# Mutating a minibinder against a Methanobrevibacter single-stranded DNA-binding protein

The binder covered a patch of strands and adjoining loops on the single-stranded DNA-binding protein of Methanobrevibacter sp., a surface that mixes exposed hydrophobic side chains with polar and charged ones. All structures and outcomes described here were computed, and none was measured in the laboratory.

Target sequence: MLNKLILAGRLTADPIWKEGKENEFATFTLAINQNPKDDSCEFIDCTCGSHLNNAIDHLHKGDKIAVMGRFSNRKFTRKDGSTGVSATLYVDELEFIDVKAPEVEEPAPEPVKEAPTPKTTRRAK

Starting binder, 94 residues: ESMELRQFKEIAEEEKGTPVEEFLEEAYNLAEKYKNNPEKDDLFYDIIDKRANEYIQKYKDQFEESAFARISYLVGMVPSPKELYRELKEVLGR

Predicted complex (target, then binder):
Amino acid sequence: MLNKLILAGRLTADPIWKEGKENEFATFTLAINQNPKDDSCEFIDCTCGSHLNNAIDHLHKGDKIAVMGRFSNRKFTRKDGSTGVSATLYVDELEFIDVKAPEVEEPAPEPVKEAPTPKTTRRAK
Amino acid sequence: ESMELRQFKEIAEEEKGTPVEEFLEEAYNLAEKYKNNPEKDDLFYDIIDKRANEYIQKYKDQFEESAFARISYLVGMVPSPKELYRELKEVLGR
């Protein structure tokens, strides 16, 4: 059956690596801008399998990406024992939208040369 | 009211009594300290970002991980500590 989401958004924080039963996987939350005229956004949790490990290693808070995958609700238990539900995208493909991959003498990752701090998002560029 | 402020209120209500609310209280108190020092805005956002990341790491296998990521992003979208102070005052019922 058809189950595909294609979304573009920015990472709200650096990806988190977690242990699966056989392999590592990564999670992160995307902020999806709903209206280009204001700052409103929706959020979706993303889960990435090991086939994306190299791409995930290059992701940081504020990076803009496009993701495609399958939608599912993830259930979890709160501290009071109640059940919560989180909209989740199981990512099949990921593309960087960031306009700049520098062709520099230095390595692409420059940890202390992070994007300048806009007032709205310090790590977003 | 802005969609940003509406989203703040929605998350704060969902997360009442959780560590997310504790983070929001922390951000409110820090914003109060920095609201009249615009030359220190960058320092304020560095501190807030660091604290949010600490909370995210502490709760990384729990629901609060995603809530912290969302709330941290919304906090960073506010243009100044002065405006953030005003918004959080409303959100927290101060």
């Amino acid at each position: 059956m058809l189950n595909k989401l294609i979304l573009a958004g920015r990472l709200t924080a650096d990806p988190i690596w977690k242990e699966g039963k056989e392999n590592e996987f990564a999670t992160f939350t995307l902020a999806i801008n709903q209206n280009p005229k204001d700052d409103s956004c929706e959020f979706i949790d993303c889960t990435c399998g090991s086939h994306l490990n190299n791409a995930i290693d290059h992701l940081h808070k504020g990076d803009k990406i496009a993701v495609m995958g399958r939608f599912s609700n993830r259930k979890f238990t709160r501290k009071d024992g109640s059940t919560g539900v989180s909209a989740t995208l199981y990512v099949d493909e990921l593309e960087f939208i960031d306009v700049k991959a520098p062709e520099v003498e230095e390595p692409a990752p420059e940890p202390v040369k992070e994007a300048p701090t806009p007032k709205t998002t310090r790590r977003a560029k | 009211e802005s969609m940003e402020l509406r989203q703040f209120k929605e998350i704060a209500e969902e997360e009442k009594g959780t560590p997310v609310e504790e983070f929001l209280e922390e951000a409110y108190n820090l914003a109060e300290k920095y609201k009249n020092n615009p030359e220190k805005d960058d320092l304020f956002y560095d501190i807030i970002d660091k604290r949010a990341n600490e909370y995210i790491q502490k709760y990384k296998d729990q629901f609060e991980e995603s809530a912290f990521a969302r709330i941290s992003y919304l906090v960073g979208m506010v243009p100044s500590p002065k405006e953030l102070y005003r918004e959080l005052k409303e959100v927290l019922g101060r």

Helix 4 of the binder made most of the initial contacts, with additions from helices 1 and 3 and a loop. Each trial mutated the incumbent, the best design up to that point, and was compared with it.

## 1. G76D

G76D, in helix 4, was predicted to bind better. The glycine had only grazed target K119 and T120, whereas the aspartate formed a salt bridge with target K61. That lysine already paired with binder D49, and a second carboxylate probably suited its positive charge. The variant became the incumbent.

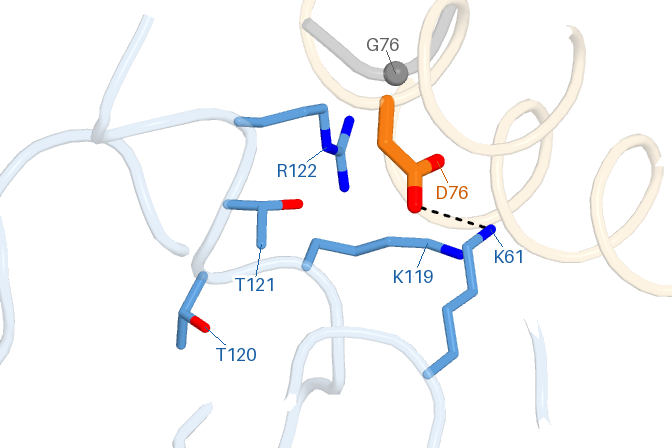
G76D near target K61 and K119 to R122, with the old side chain in gray, the new one in orange and target residues in blue. Dashes in these pictures mark polar contacts in a single prediction; only those that persist from model to model count as bonds in the text.

## 2. Y45V

Predicted affinity was lower with Y45V, in helix 3. The tyrosine had rested against target R122, but the shorter valine found no steady partner. Binder D61 also lost its salt bridge to target K18, and binder S66 its hydrogen bond to target T29, although binder F63 gained contact with target R74. These scattered changes left the cause uncertain.

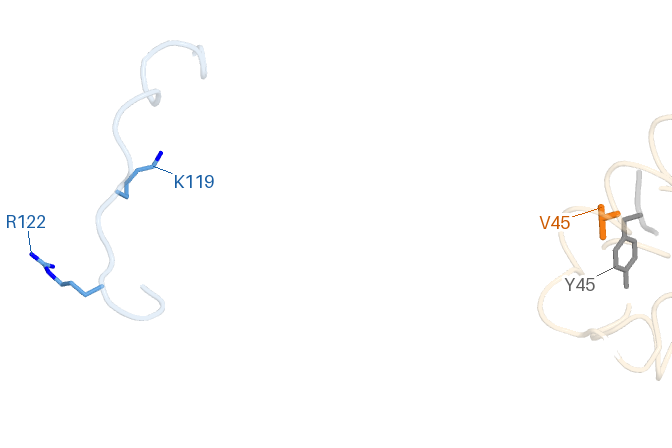
Y45V with target K119 and R122.

## 3. Y45F+E65P+R70K+D76G

Y45F+E65P+R70K+D76G, spanning helices 3 and 4, was predicted to bind far worse. No reliable binding arrangement emerged. The mutations removed the acids that paired binder E65 with target K18 and binder D76 with target K61, and altered the side chains lying against target R122 and F43. Blame could not be assigned to any one of them.

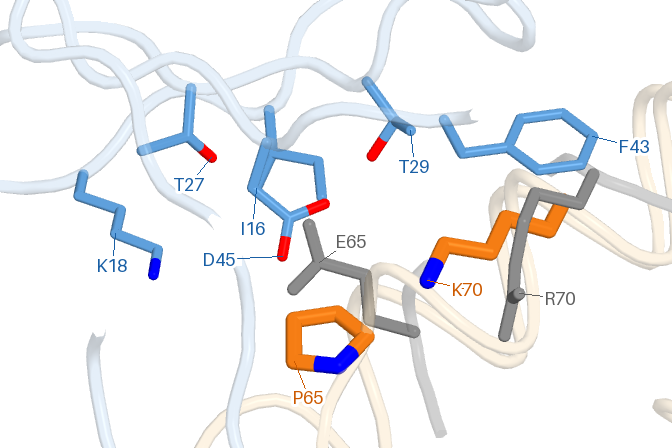
R70K and E65P with target I16, K18, T27, T29, F43 and D45.

## 4. Q7N+E65L

With Q7N+E65L, in helices 1 and 4, predicted affinity was much lower, and the binder's placement became uncertain. Binder Q7 had hydrogen-bonded to the backbone of target C41, which a shorter amide might not reach. Leucine could reproduce neither the salt bridge from binder E65 to target K18 nor its hydrogen bond to target T27. Either change, or the pairing, could have been responsible.

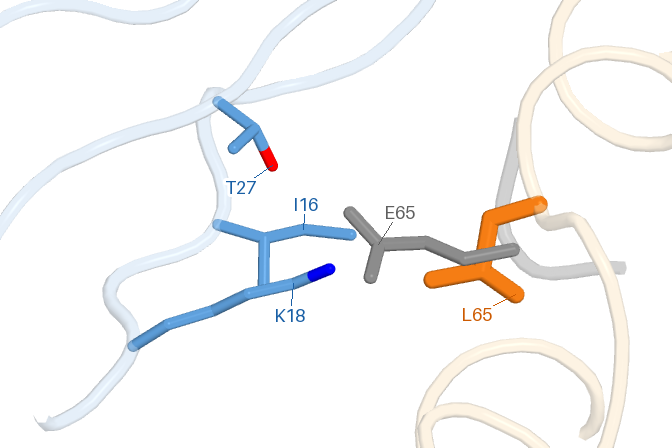
E65L with target I16, K18 and T27.

## 5. Y45D

Y45D left predicted affinity about the same. The aspartate kept the helix 3 contact with target R122 and added a salt bridge to it, while binder Y73 lost contact with target F43. A new charge pair thus brought no net benefit, and the incumbent was retained.

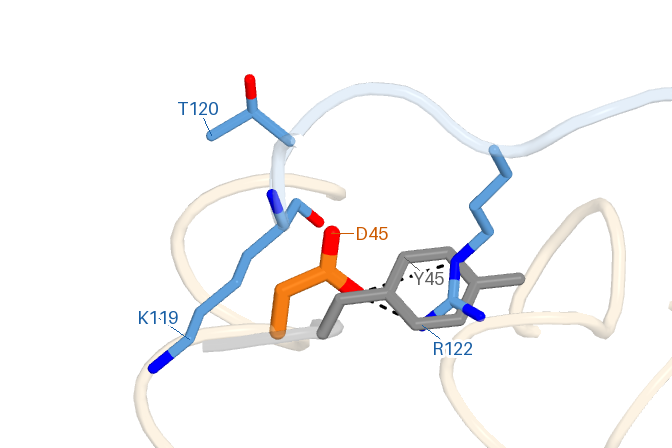
Y45D with target K119, T120 and R122.

## 6. E13K+I56L+Y59F+E65G

The combination E13K+I56L+Y59F+E65G was predicted to bind much worse and could not be placed with confidence. Binder E13 (helix 1) and Y59 (helix 3) had no steady target contacts, but binder I56 had leaned on target I16. Glycine at position 65 removed the side chain that bonded to target K18 and T27, and may also have loosened helix 4. The individual effects were not separated.

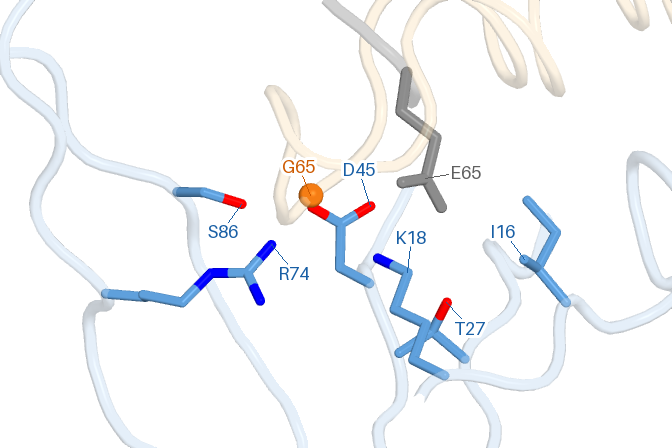
E65G, laid onto the earlier design's pose, with target I16, K18, T27, D45, R74 and S86.

## 7. I56L

On its own, I56L in helix 3 was predicted to bind worse. The isoleucine had met target I16 in a hydrophobic contact, and with leucine the complex had no dependable geometry. Because the two side chains are isomers that branch at different carbons, the result suggested that shape mattered here beyond hydrophobicity.

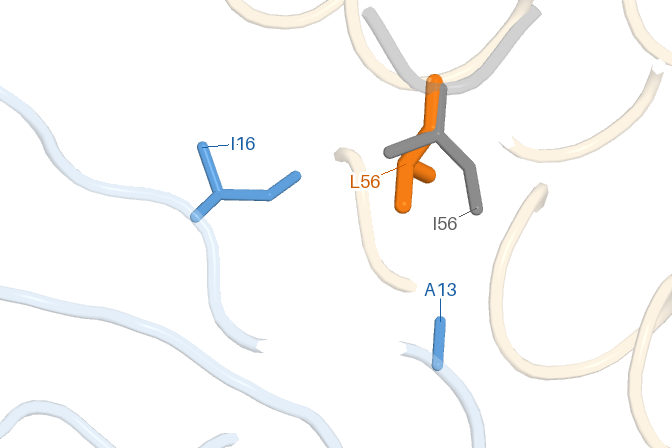
I56L with target A13 and I16.

## 8. E65P+Y73K

Predicted affinity was far lower for E65P+Y73K, both in helix 4, and no convincing complex was obtained. The ring of binder Y73 had covered target T12, A31 and F43, a largely nonpolar patch poorly suited to a charged lysine. Proline also removed the bonds from binder E65 to target K18 and T27. Both were plausible causes.

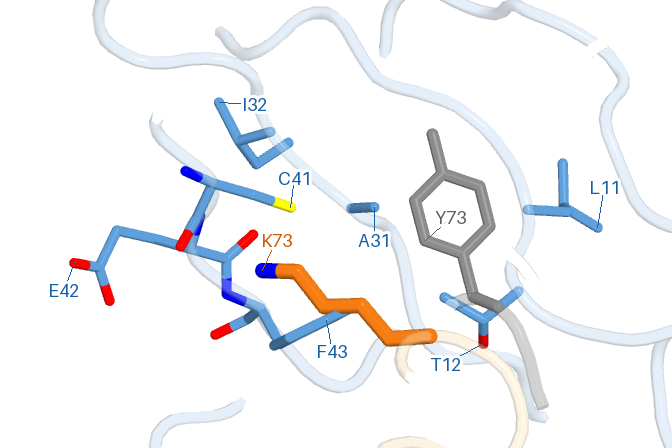
Y73K, laid onto the earlier design's pose, with target L11, T12, A31, I32, C41, E42 and F43.

## 9. Y45F

Y45F was predicted to bind about as well as the incumbent, which stayed in place. Without the hydroxyl, this helix 3 residue lost steady contact with target R122, and the binder shifted. A backbone hydrogen bond formed between binder K60 and target K18 as binder D61 let go of that lysine. The R122 contact therefore appeared dispensable, and its loss alone was unlikely to explain the Y45V result.

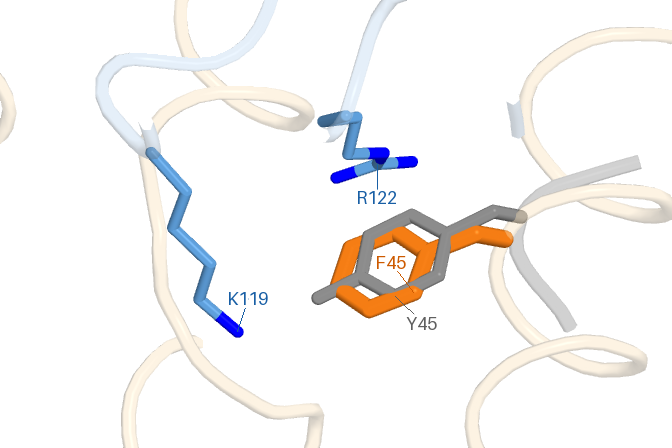
Y45F with target K119 and R122.

## 10. D42E+D46T+F63Y+D76E

D42E+D46T+F63Y+D76E lowered predicted affinity sharply, leaving the binding mode unresolved. In helix 3, binder D42 had only brushed target R122, and binder D46 had no steady partner. In helix 4, the mutations added a hydroxyl to the ring that met target F76 and lengthened the acid paired with target K61. Mostly conservative changes were evidently disruptive together, though none was isolated.

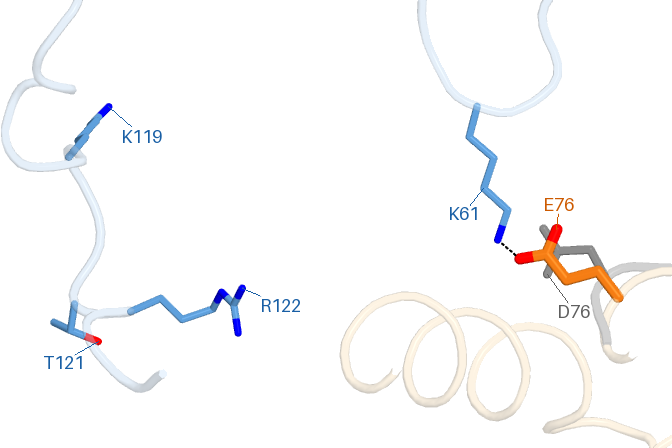
D76E with target K61, K119, T121 and R122.

## 11. M3S

Predicted affinity was essentially unchanged by M3S, in helix 1. The methionine had lain along target D39, S40 and C41. Serine stayed against the first two and hydrogen-bonded to their backbone, perhaps making up for the smaller contact area. The mutation was not carried forward.

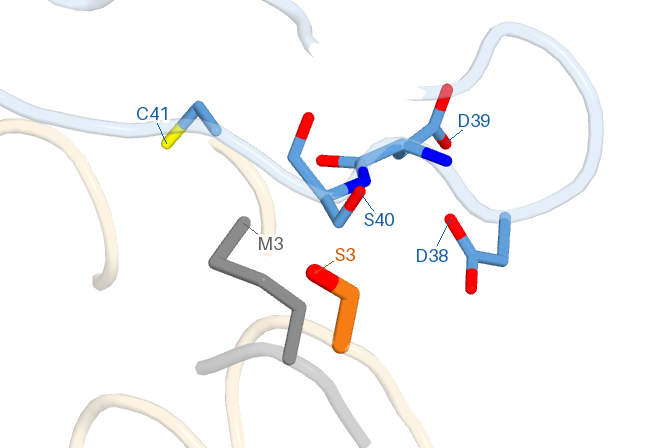
M3S with target D38, D39, S40 and C41.

## 12. R70A

The single mutation R70A, in helix 4, was predicted to bind far worse. The arginine had lain against target F43, and with alanine the binder had no well-defined position. Arginine's long chain and flat, charged end suit an aromatic face, and a methyl group probably could not replace that coverage.

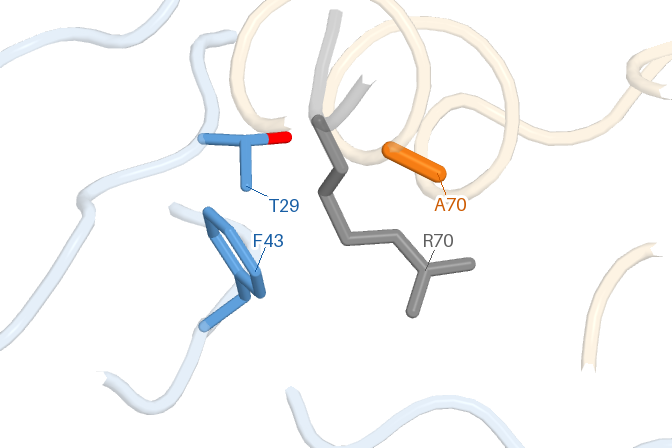
R70A, laid onto the earlier design's pose, with target T29 and F43.

## 13. E4Q

E4Q, in helix 1, gave lower predicted affinity. Neither the acid nor the amide made steady contact with the target. Elsewhere, binder M3 lost contact with target C41, and binder K60 gained a hydrogen bond to the backbone of target W17. The contacts offered no clear explanation.

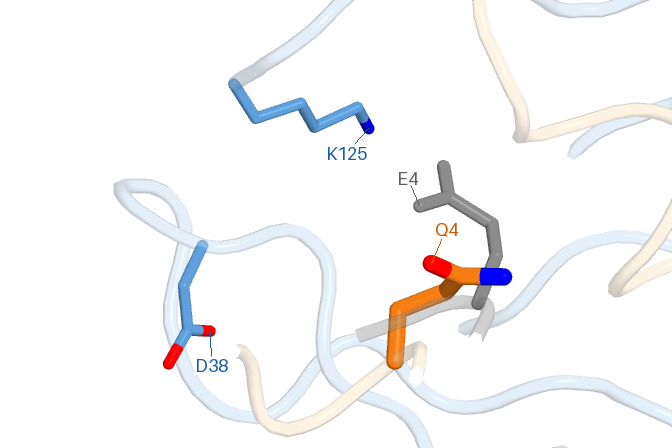
E4Q with target D38 and K125.

## 14. Q7N+E15W+Y45F+K89S

Q7N+E15W+Y45F+K89S was predicted to bind better. In helix 1, W15 reached target F76, where the glutamate had made no steady contact, and neighboring binder E14 gained a salt bridge to target R78. Binder N7 gave up the hydrogen bond to target C41, F45 only skimmed target R122, and position 89 in helix 5 remained out of contact. As with Y45F alone, binder K60 replaced D61 as a partner of target K18.

The new aromatic contact and adjacent charge pair were a plausible source of the gain, but E15W was not tested alone. All four mutations entered the incumbent.

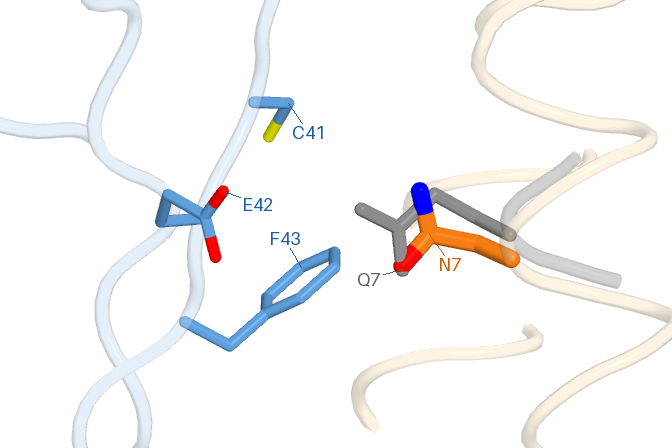
Q7N with target C41, E42 and F43.

## 15. K60E+Q62Y

The loop variant K60E+Q62Y was predicted to bind worse. Binder K60 had rested on target I16 and made a backbone hydrogen bond with target K18. Glutamate scarcely reached either, despite a charge complementary to K18. Position 62 had no steady contact before or after, so the losses at position 60 were the likelier, though unproven, cause.

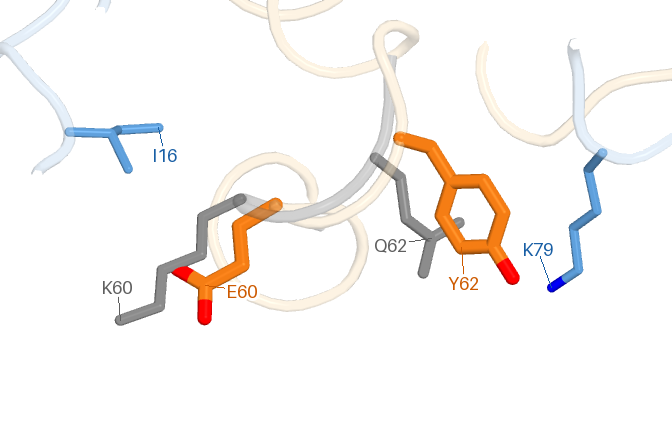
K60E and Q62Y with target I16 and K79.

## 16. F68L

Predicted affinity was higher with F68L, in helix 4. Neither side chain steadily touched the target, and the only contact change was that binder A69 drew away from target T12. The interface did not explain the gain, which may have reflected packing within the binder. This variant became the incumbent.

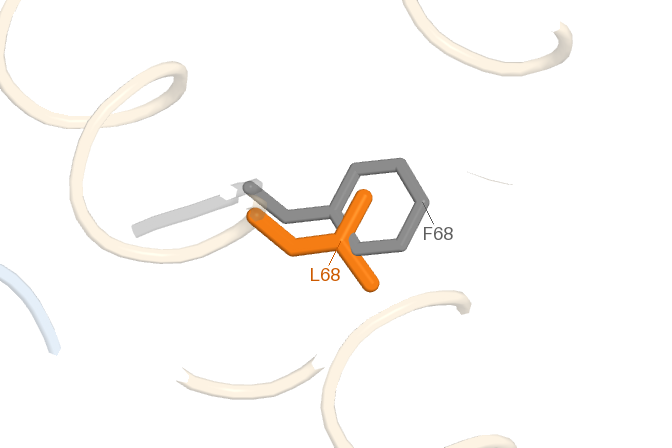
F68L, with no target residue close enough to be drawn.

## 17. S72W

S72W, in helix 4, was predicted to bind far worse. The serine had hydrogen-bonded to target K61. Tryptophan instead pressed against target A13 and K61, and the salt bridge from binder D49 to that lysine disappeared. The bulky ring probably disrupted the polar network around K61.

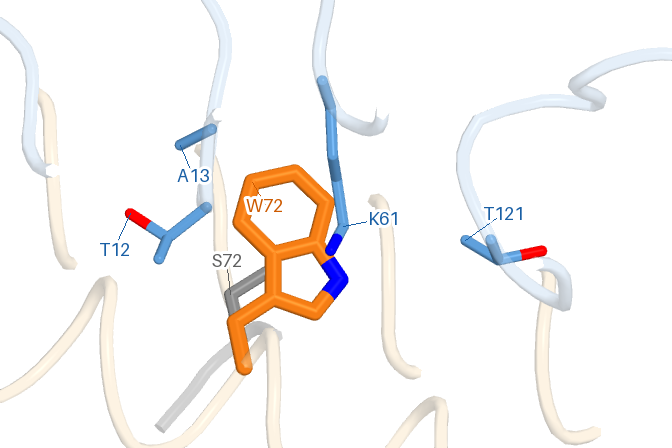
S72W with target T12, A13, K61 and T121.

## 18. A69H

A69H, also in helix 4, gave much lower predicted affinity. The alanine had been in marginal contact with target T12 and A13, and the histidine variant could not be positioned reliably. The methyl group probably occupied a gap too narrow for an imidazole ring.

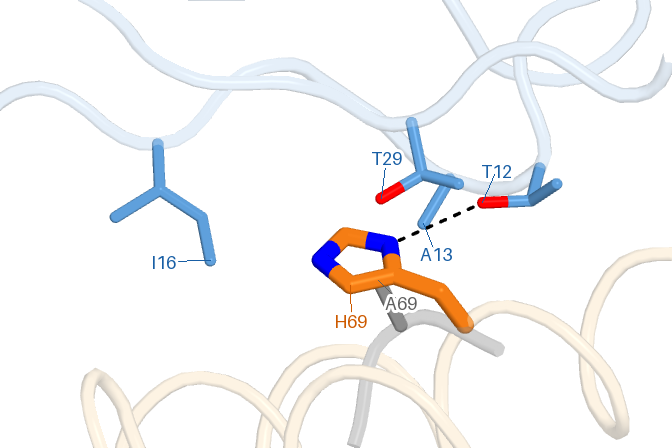
A69H with target T12, A13, I16 and T29.

## 19. F63P+E65L

F63P+E65L, near the start of helix 4, was predicted to bind better and became the incumbent. Proline, which a helix's first turn often accommodates, kept the contact with target F76 but not those with target R74 and S86. Leucine stayed against the hydrophobic target I16 while giving up the glutamate's bonds to target K18 and T27. Binder F45 gained contact with target R123, and binder S66 lost its hydrogen bond to target T29.

Neither mutation could be credited alone. Q7N and E65L, unfavorable as a pair in trial 4, now coexisted, suggesting that their effect depended on the surrounding sequence.

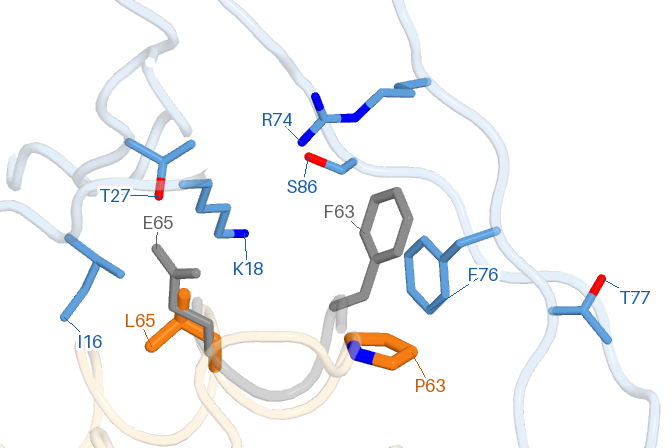
F63P and E65L with target I16, K18, T27, R74, F76, T77 and S86.

## The resulting design

The best design overall carried Q7N+E15W+Y45F+F63P+E65L+F68L+G76D+K89S. It was predicted to bind far better than the starting binder, with a confidently modelled interface.

Final sequence: ESMELRNFKEIAEEWKGTPVEEFLEEAYNLAEKYKNNPEKDDLFFDIIDKRANEYIQKYKDQPELSALARISYLVDMVPSPKELYRELSEVLGR

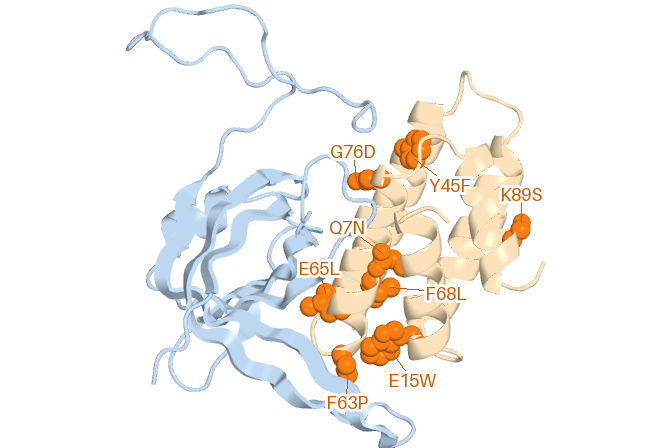
The whole final complex, with the target in pale blue, the binder in pale orange and side chains that differ from the start as orange spheres.

## What the predictions favor

The predictions favored covering the target's exposed hydrophobic residues with well-fitted side chains. Target F43 was met by binder R70, Y73 and L74, with the clearest evidence for a long side chain at position 70. Target I16 was met by binder I56, K60 and L65, and isoleucine was preferred to leucine at position 56. Target F76 was met by binder W15 and P63, beside the salt bridge from binder E14 to target R78, although these contributions were not isolated.

Target K61 favored acidic and small polar partners: binder D49, S72 and D76, the last of which also paired with target R123 in the final model. Binder positions 3 and 45 were more tolerant, and extra polar bonds there brought no predicted gain. Away from steady target contact, glutamate was preferred to glutamine at binder position 4, and leucine to phenylalanine at 68, for unclear reasons.

The main changes to avoid were bulky rings at binder positions 69 and 72, truncation of R70 and, less severely, valine at 45. Replacing binder E65 was favorable only alongside F63P in a later background, so such mutations are best judged in the sequence that will carry them.